# Nanobody edits at the surface of a Lachnospiraceae HxsD-like protein

An arginine stands out from one helix of the HxsD-like protein from Lachnospiraceae, beside a glutamate and a patch of nonpolar side chains. This site is the target of a 116-residue nanobody. All structures and effects described here come from a structural model and, however plausible, remain unverified by experiment.

Target sequence: MNRMTLQKEIYPKSAIEETIQAFSRIAKIHMEEEKENYYSLTFEQCLADPQRTMDEFGNYVLAETIRAAGGMYD

Starting nanobody: QVQLVESGGGLVQPGGRLRLSCAASGFTDSIIYTQWYRQSPGTERELVAAIFIRSGSADYGDSVKGRFTISRDNAKTTVYLEMNSLKPEDTATYYCSAHTSAGEYWGRGTQVTVSS

Structure prediction before any mutation:
């Protein structure tokens, strides 16, 4: 199962949703929010290697999270 | 408006080298992932190489691994495919494709011919 988790305390839901949209042509990504402390994302039908895709997704969502935080102080 | 343009194809002898370019223009959404495909007449399109634009993380088809290198420029608007140790079986039309949140885009292709 190609799955990753993102801590709710660290990652805004909006940053995750924007990144899911951006990757929509690269993988089918489903987010589960049931757990108290984290989002769980599953990756299906990845064009590239699934682990590489998940790593790159994490890089993009982190970058979006930082950008949003920076925009808050500007 | 949105455009991908391949260049750098040509005729080369076995053992030779070529560098293909895929230049992107007119994109309003960031390109996330770019692939090179190739196709010979009567065959299915084959993935050659791919790159995640932000990180530069790359992947290659088994038949070209160790011989081809995919990269992008500092502005991240052009993706390159450096092809070394070329073989007759590398003869094909090479296409780049780019993936954004808005869609998948393709170039018109550039011909690579490897022959004595």
């Amino acid at each position: 199962m190609n799955r990753m988790t993102l801590q709710k305390e660290i990652y805004p839901k909006s940053a995750i949703e924007e990144t899911i949209q951006a990757f929509s042509r690269i993988a089918k990504i489903h987010m589960e929010e049931e757990k108290e402390n984290y989002y769980s994302l599953t990756f299906e039908q990845c064009l590239a290697d699934p682990q590489r895709t998940m790593d790159e997704f994490g890089n993009y969502v982190l970058a979006e999270t930082i950008r949003a935080a920076g925009g808050m102080y500007d | 408006q949105v455009q991908l343009v391949e260049s750098g194809g040509g005729l080369v002898q076995p053992g030779g080298r070529l560098r293909l370019s895929c230049a992107a223009s007119g994109f309003t959404d960031s390109i996330i992932y770019t692939q090179w495909y190739r196709q010979s007449p009567g065959t299915e399109r084959e993935l050659v190489a791919a790159i995640f634009i932000r990180s530069g993380s790359a992947d290659y088809g088994d038949s070209v691994k160790g011989r081809f290198t995919i990269s992008r420029d500092n502005a991240k608007t052009t993706v390159y495919l450096e092809m070394n140790s070329l073989k007759p079986e590398d003869t094909a039309t090479y296409y780049c494709s780019a993936h954004t949140s808005a869609g998948e885009y393709w170039g018109r292709g550039t011909q690579v011919t490897v022959s004595s």

Numbering is sequential along each chain, with no antibody scheme applied. Every edit is in the binder, and each mutant is built on and compared with the reference, the best design up to that point.

## 1. Ile32Tyr and Ser57Gln

The mutant with Ile32Tyr and Ser57Gln is classified as affinity-reducing in the prediction. In the reference, CDR1 Ile32 rests against target Phe23 and Tyr60, and CDR2 Ser57 hydrogen-bonds to target Arg52. The mutant cannot be placed reliably, so neither enlarged side chain can be singled out.

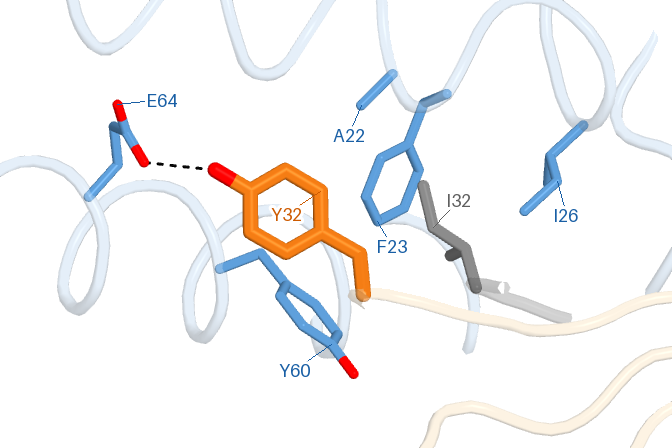
Ile32Tyr near target Phe23 and Tyr60, with the old side chain gray, the new one orange and target residues blue. In every panel, a dashed line is a polar contact in that particular model; the text follows the consensus of the predictions, so the two can differ.

## 2. Ser57Arg

When Ser57Arg is modeled, the stability of the complex is essentially unaffected. The serine's hydrogen bond to target Arg52 gives way to two positive charges lying close together. This looks unfavorable but appears tolerated, and the reference stays.

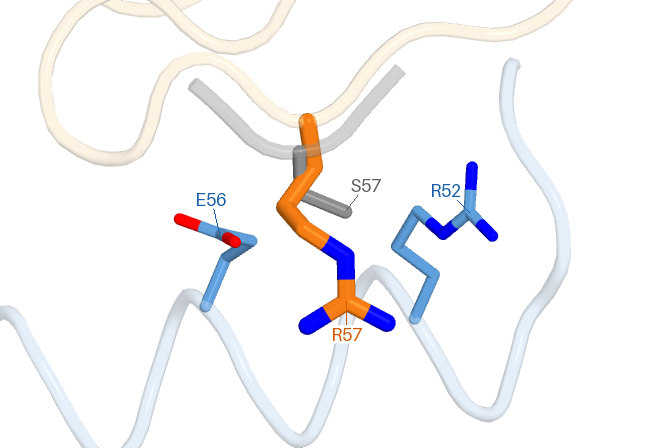
Ser57Arg with target Arg52 and Glu56.

## 3. Phe52Trp and Ser57Arg

Should Phe52Trp and Ser57Arg be adopted, the target is predicted to be held more tightly. In CDR2, Phe52 touches target Ile26, Ala48, Arg52 and Glu56, whereas the tryptophan lies against target Phe23, Ile26, Thr53 and Glu56. Binder Arg57 remains near target Arg52 but now forms a salt bridge with target Glu56.

Elsewhere, binder Arg54 gains contact with target Ala63, Tyr33 loses target Ile26, and the Ala58 backbone loses its hydrogen bond to target Arg52. Since Ser57Arg alone is neutral, the gain points to the tryptophan, whose larger ring probably fills the nonpolar patch better. This mutant becomes the reference.

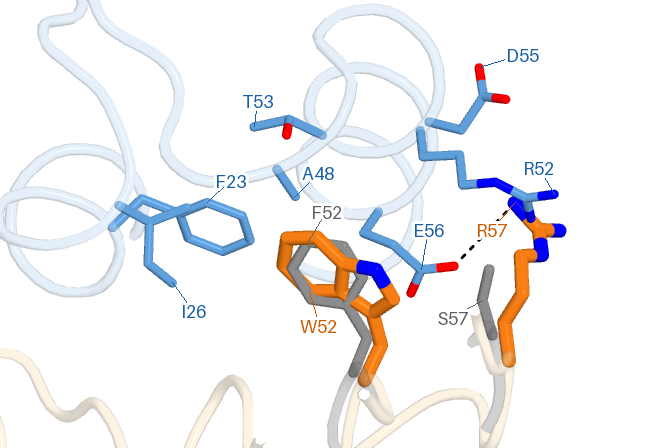
Phe52Trp and Ser57Arg with target Phe23, Ile26, Arg52, Thr53 and Glu56.

## 4. Trp52Phe and Ala58Thr

The binder with Trp52Phe and Ala58Thr is a far weaker predicted hit than the reference. It gives up the indole that reaches target Phe23 and Thr53, and has no dependable binding mode. Phenylalanine does support a complex in mutant 2, so the branched threonine, replacing a CDR2 alanine that only grazes target Arg52, may add to the loss.

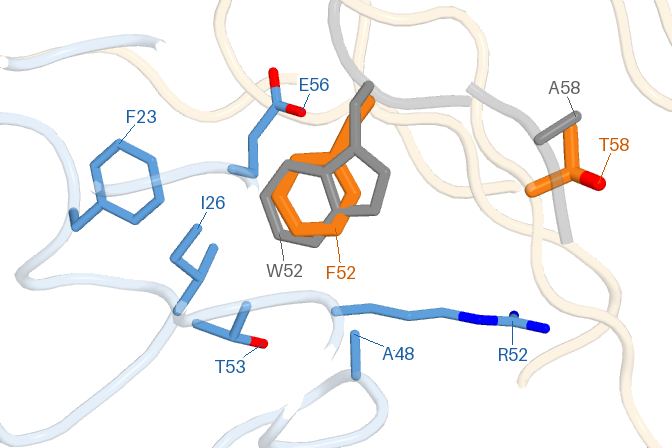
Trp52Phe and Ala58Thr with target Phe23, Ile26, Arg52 and Glu56.

## 5. Ser101Tyr

For the Ser101Tyr mutant, the computed strength of binding shrinks. CDR3 Ser101 sits against target Gln21 and Ala22, while the tyrosine retains only Ala22. A large ring probably prevents the loop from settling close to this helix.

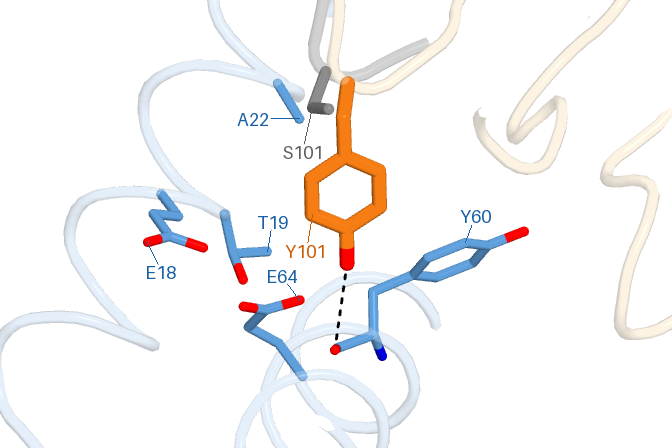
Ser101Tyr near target Glu18, Thr19 and Ala22, with the old binder laid onto the new pose.

## 6. Asp59Lys

After Asp59Lys, the binder is expected to show a large loss in affinity. CDR2 Asp59 forms a salt bridge with target Arg52, and with lysine the model finds no convincing complex. Reversing the charge likely turns attraction into repulsion, in a region that already holds binder Arg57.

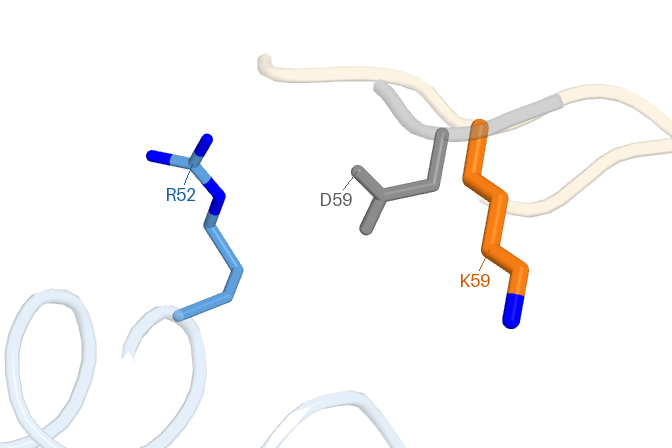
Asp59Lys with target Arg52.

## 7. Ile32Gln and Asp59Glu

Ile32Gln with Asp59Glu is classified as strongly affinity-reducing by the model, and the mutant's placement is uncertain. Glutamine puts a polar amide where isoleucine meets target Phe23, Ile26 and Tyr60. Glutamate keeps the charge that pairs with target Arg52 but extends it by one carbon. Either could be responsible.

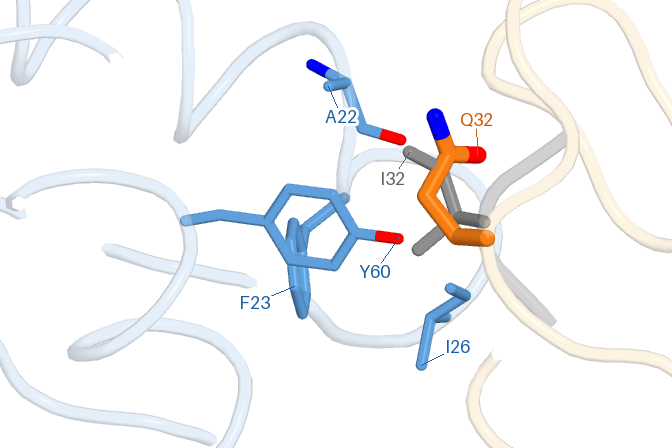
Ile32Gln with target Phe23, Ile26 and Tyr60.

## 8. Gln35Leu and Arg54Lys

When Gln35Leu and Arg54Lys are modeled, the complex is destabilized. CDR1 Gln35 only brushes target Leu47, and leucine makes no lasting contact. CDR2 Arg54 lies along target Tyr60 and Ala63 and forms a salt bridge with target Glu64, despite the nearby target Arg67. Lysine keeps only Tyr60. Losing the broad guanidinium group is a plausible cause, though the edits are not separated.

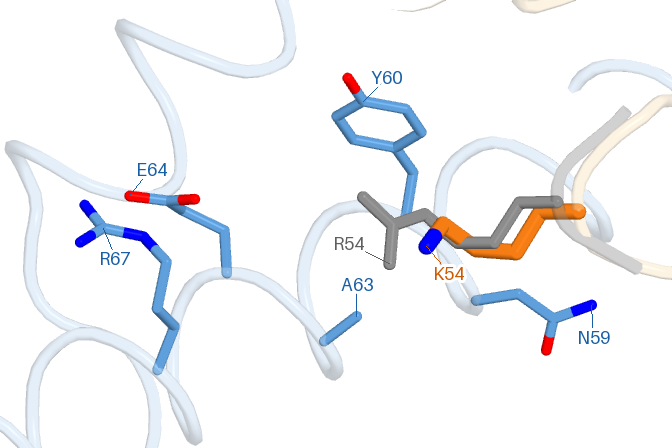
Arg54Lys with target Tyr60, Ala63, Glu64 and Arg67.

## 9. Trp52Phe and Thr100Lys

Should Trp52Phe and Thr100Lys be adopted, the target is expected to be held far more weakly. No reliable geometry emerges. The ring at binder position 52 shrinks, and a positive charge replaces a CDR3 threonine that lightly touches target Ala22 and Arg25. Poorer packing and repulsion may both contribute.

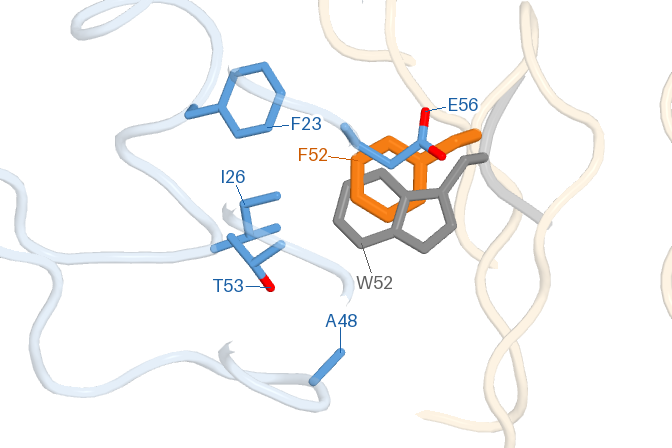
Trp52Phe with target Phe23, Ile26, Thr53 and Glu56.

## 10. Trp52Tyr and Ala58Gln

The binder with Trp52Tyr and Ala58Gln is a much weaker hit in the model, with no settled orientation on the target. Tyrosine offers target Phe23 and Ile26 a smaller ring tipped with a hydroxyl, and glutamine adds bulk near target Arg52. Their separate effects are unknown.

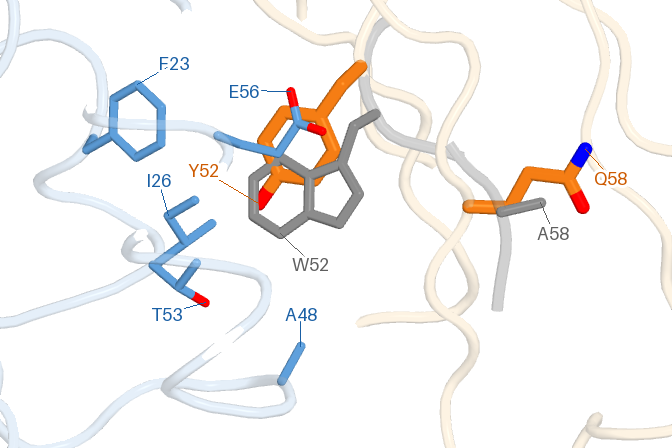
Trp52Tyr and Ala58Gln with target Phe23, Ile26, Thr53 and Glu56.

## 11. Ile32Val

For the Ile32Val mutant, the predicted strength of binding persists. Valine keeps target Phe23 and Ile26 and exchanges target Tyr60 for Ala22, while binder Tyr33 loses target Ala48. Either branched aliphatic residue seems to suit this patch, and the reference is unchanged.

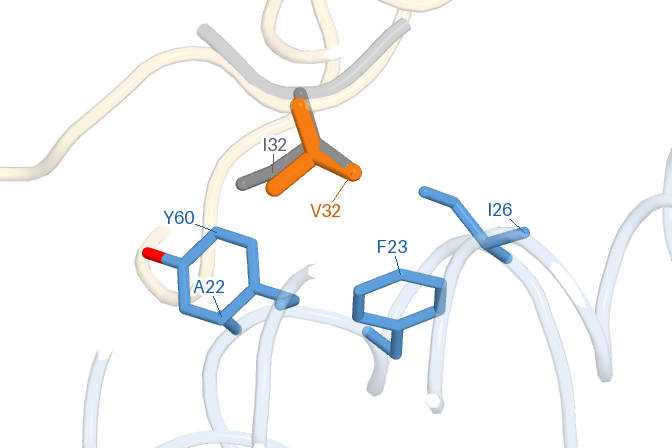
Ile32Val with target Ala22, Phe23, Ile26 and Tyr60.

## 12. Ser30Ile and Gly103Pro

After Ser30Ile and Gly103Pro, predicted affinity is on a par with the reference. CDR1 position 30 skims target Tyr60 as either residue, while the CDR3 proline meets target Arg25 more fully than glycine does. The binder's Ala58 backbone regains its hydrogen bond to target Arg52, but Arg54 loses target Ala63. These shifts may cancel, and neither edit is kept.

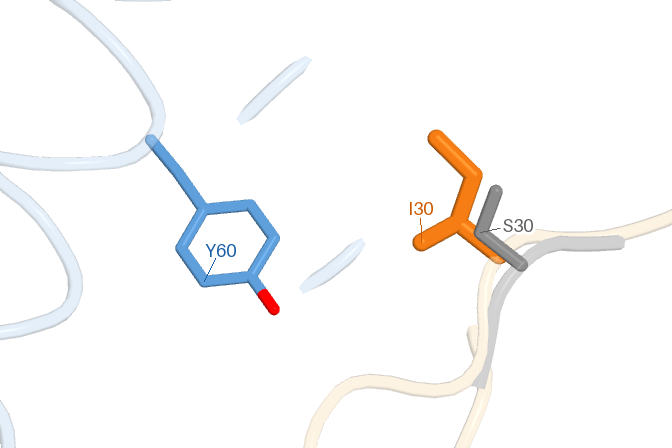
Ser30Ile with target Tyr60.

## 13. Ser55Gly and Ala102Arg

The mutant with Ser55Gly and Ala102Arg is classified as affinity-reducing in the computation. Glycine removes the CDR2 hydroxyl that hydrogen-bonds to target Glu56, leaving only a faint contact. CDR3 position 102 stays at the fringe of target Arg25 but now shares its charge. The lost bond is the more visible change, although either edit may matter.

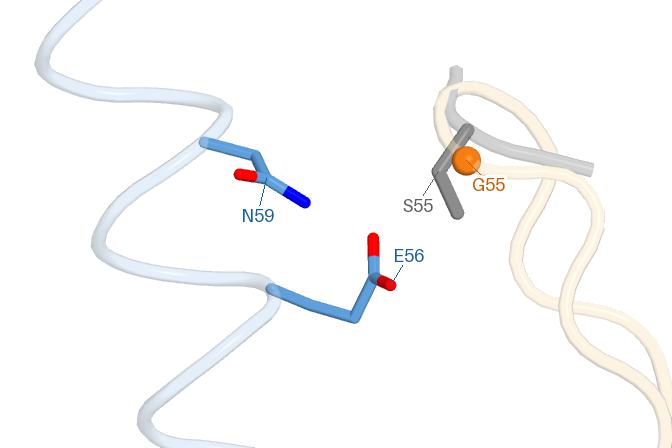
Ser55Gly with target Glu56 and Asn59.

## 14. Trp52Arg and Gly103Trp

When Trp52Arg and Gly103Trp are modeled, the complex is greatly destabilized and cannot be positioned with confidence. A charged chain replaces the indole against target Phe23 and Ile26, probably a poor match despite the adjacent target Glu56. The bulky new tryptophan, where glycine scarcely reaches target Arg25, may also interfere.

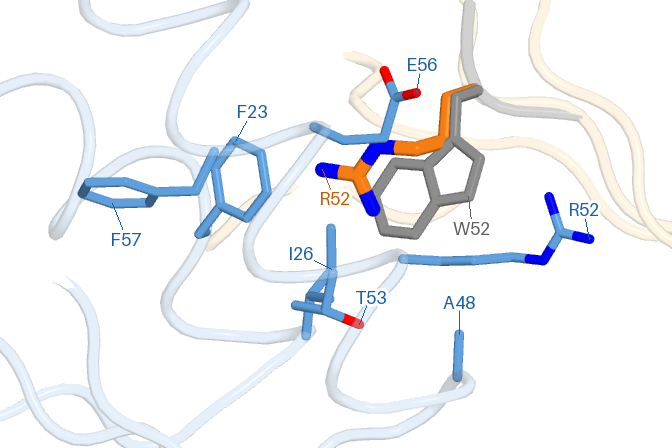
Trp52Arg with target Phe23, Ile26 and Glu56, the mutant laid onto the earlier design's pose.

## 15. Ile32Phe and Trp52Arg

Should Ile32Phe and Trp52Arg be adopted, the predicted hold on the target is far weaker. Both edits replace residues that cover target Phe23 and Ile26, and no trustworthy complex results. The arginine may be poorly accommodated and the phenylalanine too large, but neither is tested alone.

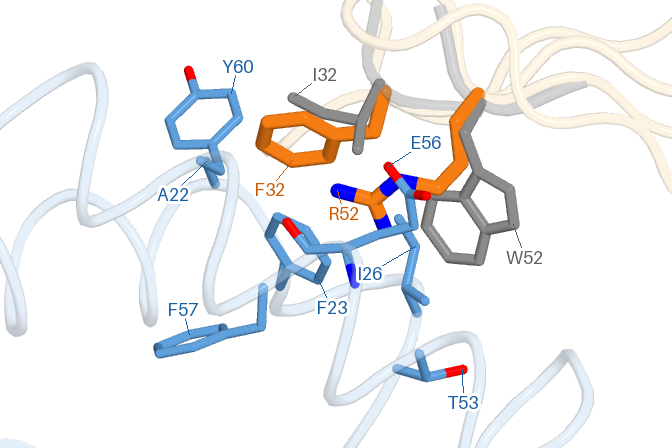
Ile32Phe and Trp52Arg with target Phe23, Ile26, Glu56 and Tyr60, the mutant laid onto the earlier design's pose.

## 16. Ile32Val and Ser101Gly

The binder with Ile32Val and Ser101Gly is a stronger predicted hit than the reference. Valine keeps target Phe23, Ile26 and Tyr60 and adds Ala22. Where serine simply rests on target Gln21 and Ala22, the glycine backbone hydrogen-bonds to target Gln21 and Ser24 and to the backbone of target Ala22.

Ile32Val alone is neutral, which points to the glycine. Removing the side chain probably lets CDR3 approach the helix closely, consistent with the loss seen for tyrosine here. Both edits enter the reference.

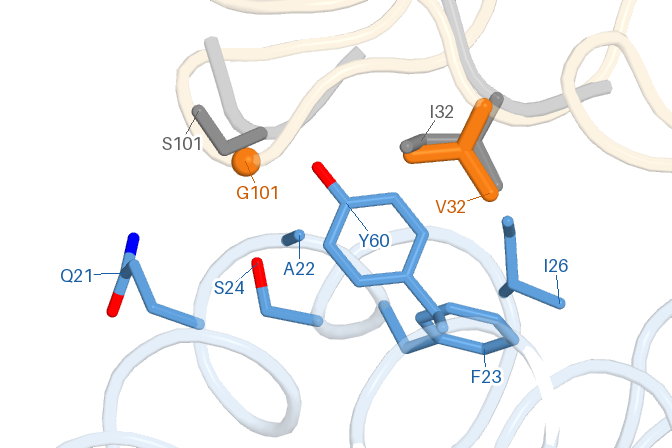
Ile32Val and Ser101Gly with target Gln21, Ala22, Phe23, Ser24, Ile26 and Tyr60.

## 17. Glu104Thr

For the Glu104Thr mutant, the modeled strength of binding grows. This CDR3 position makes only marginal contact with target Arg25 before and after, so local contacts do not explain the gain. Farther away, binder Arg54 recovers its salt bridge with target Glu64, and Val32 loses target Tyr60. The edit is carried forward.

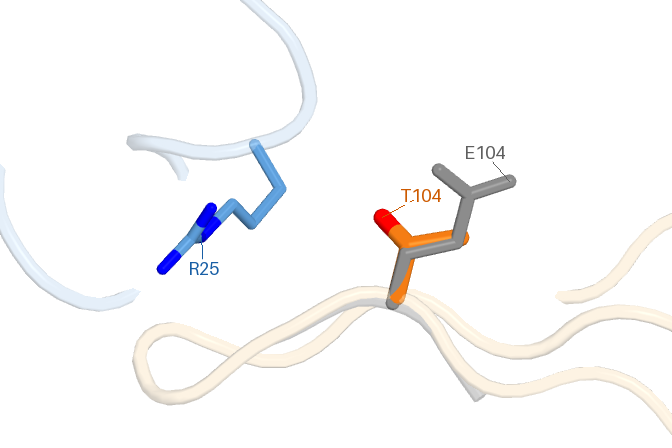
Glu104Thr with target Arg25.

## 18. Ser55Tyr

After Ser55Tyr, the binder shows a computed loss in affinity relative to the reference. The serine's hydrogen bond to target Glu56 disappears, and the ring lies against target Asn59 instead. Together with mutant 13, this suggests that the position needs a hydroxyl close to the backbone.

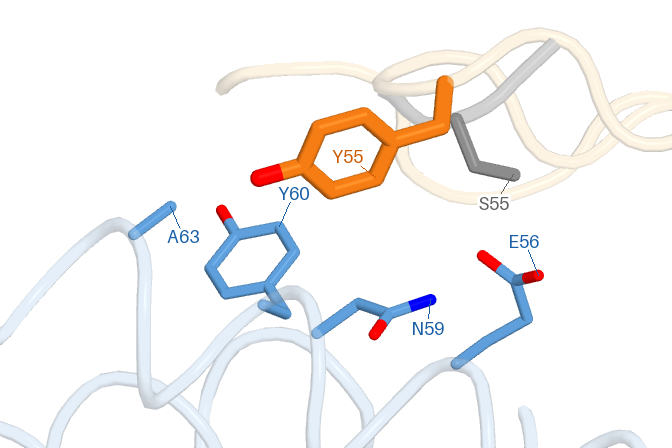
Ser55Tyr with target Glu56, Asn59, Tyr60 and Ala63.

## Final design and target preferences

The best design is mutant 17, which carries Ile32Val, Phe52Trp, Ser57Arg, Ser101Gly and Glu104Thr. It is predicted to bind far better than the starting nanobody, and its interface is modeled with confidence.

Final nanobody: QVQLVESGGGLVQPGGRLRLSCAASGFTDSIVYTQWYRQSPGTERELVAAIWIRSGRADYGDSVKGRFTISRDNAKTTVYLEMNSLKPEDTATYYCSAHTGAGTYWGRGTQVTVSS

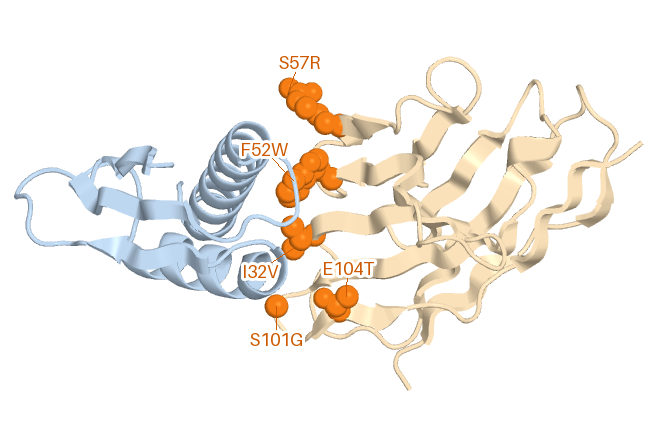
The final complex, with the target pale blue, the binder pale orange and side chains that differ from the start as orange spheres.

The predictions favor nonpolar cover over target Phe23 and Ile26, supplied by tryptophan at binder position 52 and valine or isoleucine at 32. Binder Tyr33 and His99 extend that cover toward target Leu47, though neither is varied.

Around this core, the favored CDR2 has Asp59 opposite target Arg52, Ser55 bonded to target Glu56, and Arg54 reaching across target Tyr60 to Glu64. Binder Arg57 also pairs with target Glu56, but offers no gain alone. In CDR3, the predictions favor glycine at 101, whose backbone bonds to the target helix while that of Ala102 bonds to target Arg25. They also favor threonine over glutamate at 104, for reasons that remain unclear.

The clearest things to avoid are a positive charge at binder position 59 and a bulky ring at 55 or 101. Replacing Trp52, placing an aromatic or polar residue at 32, enlarging Ala58 and swapping Arg54 for lysine are also disfavored, although that evidence comes from paired edits.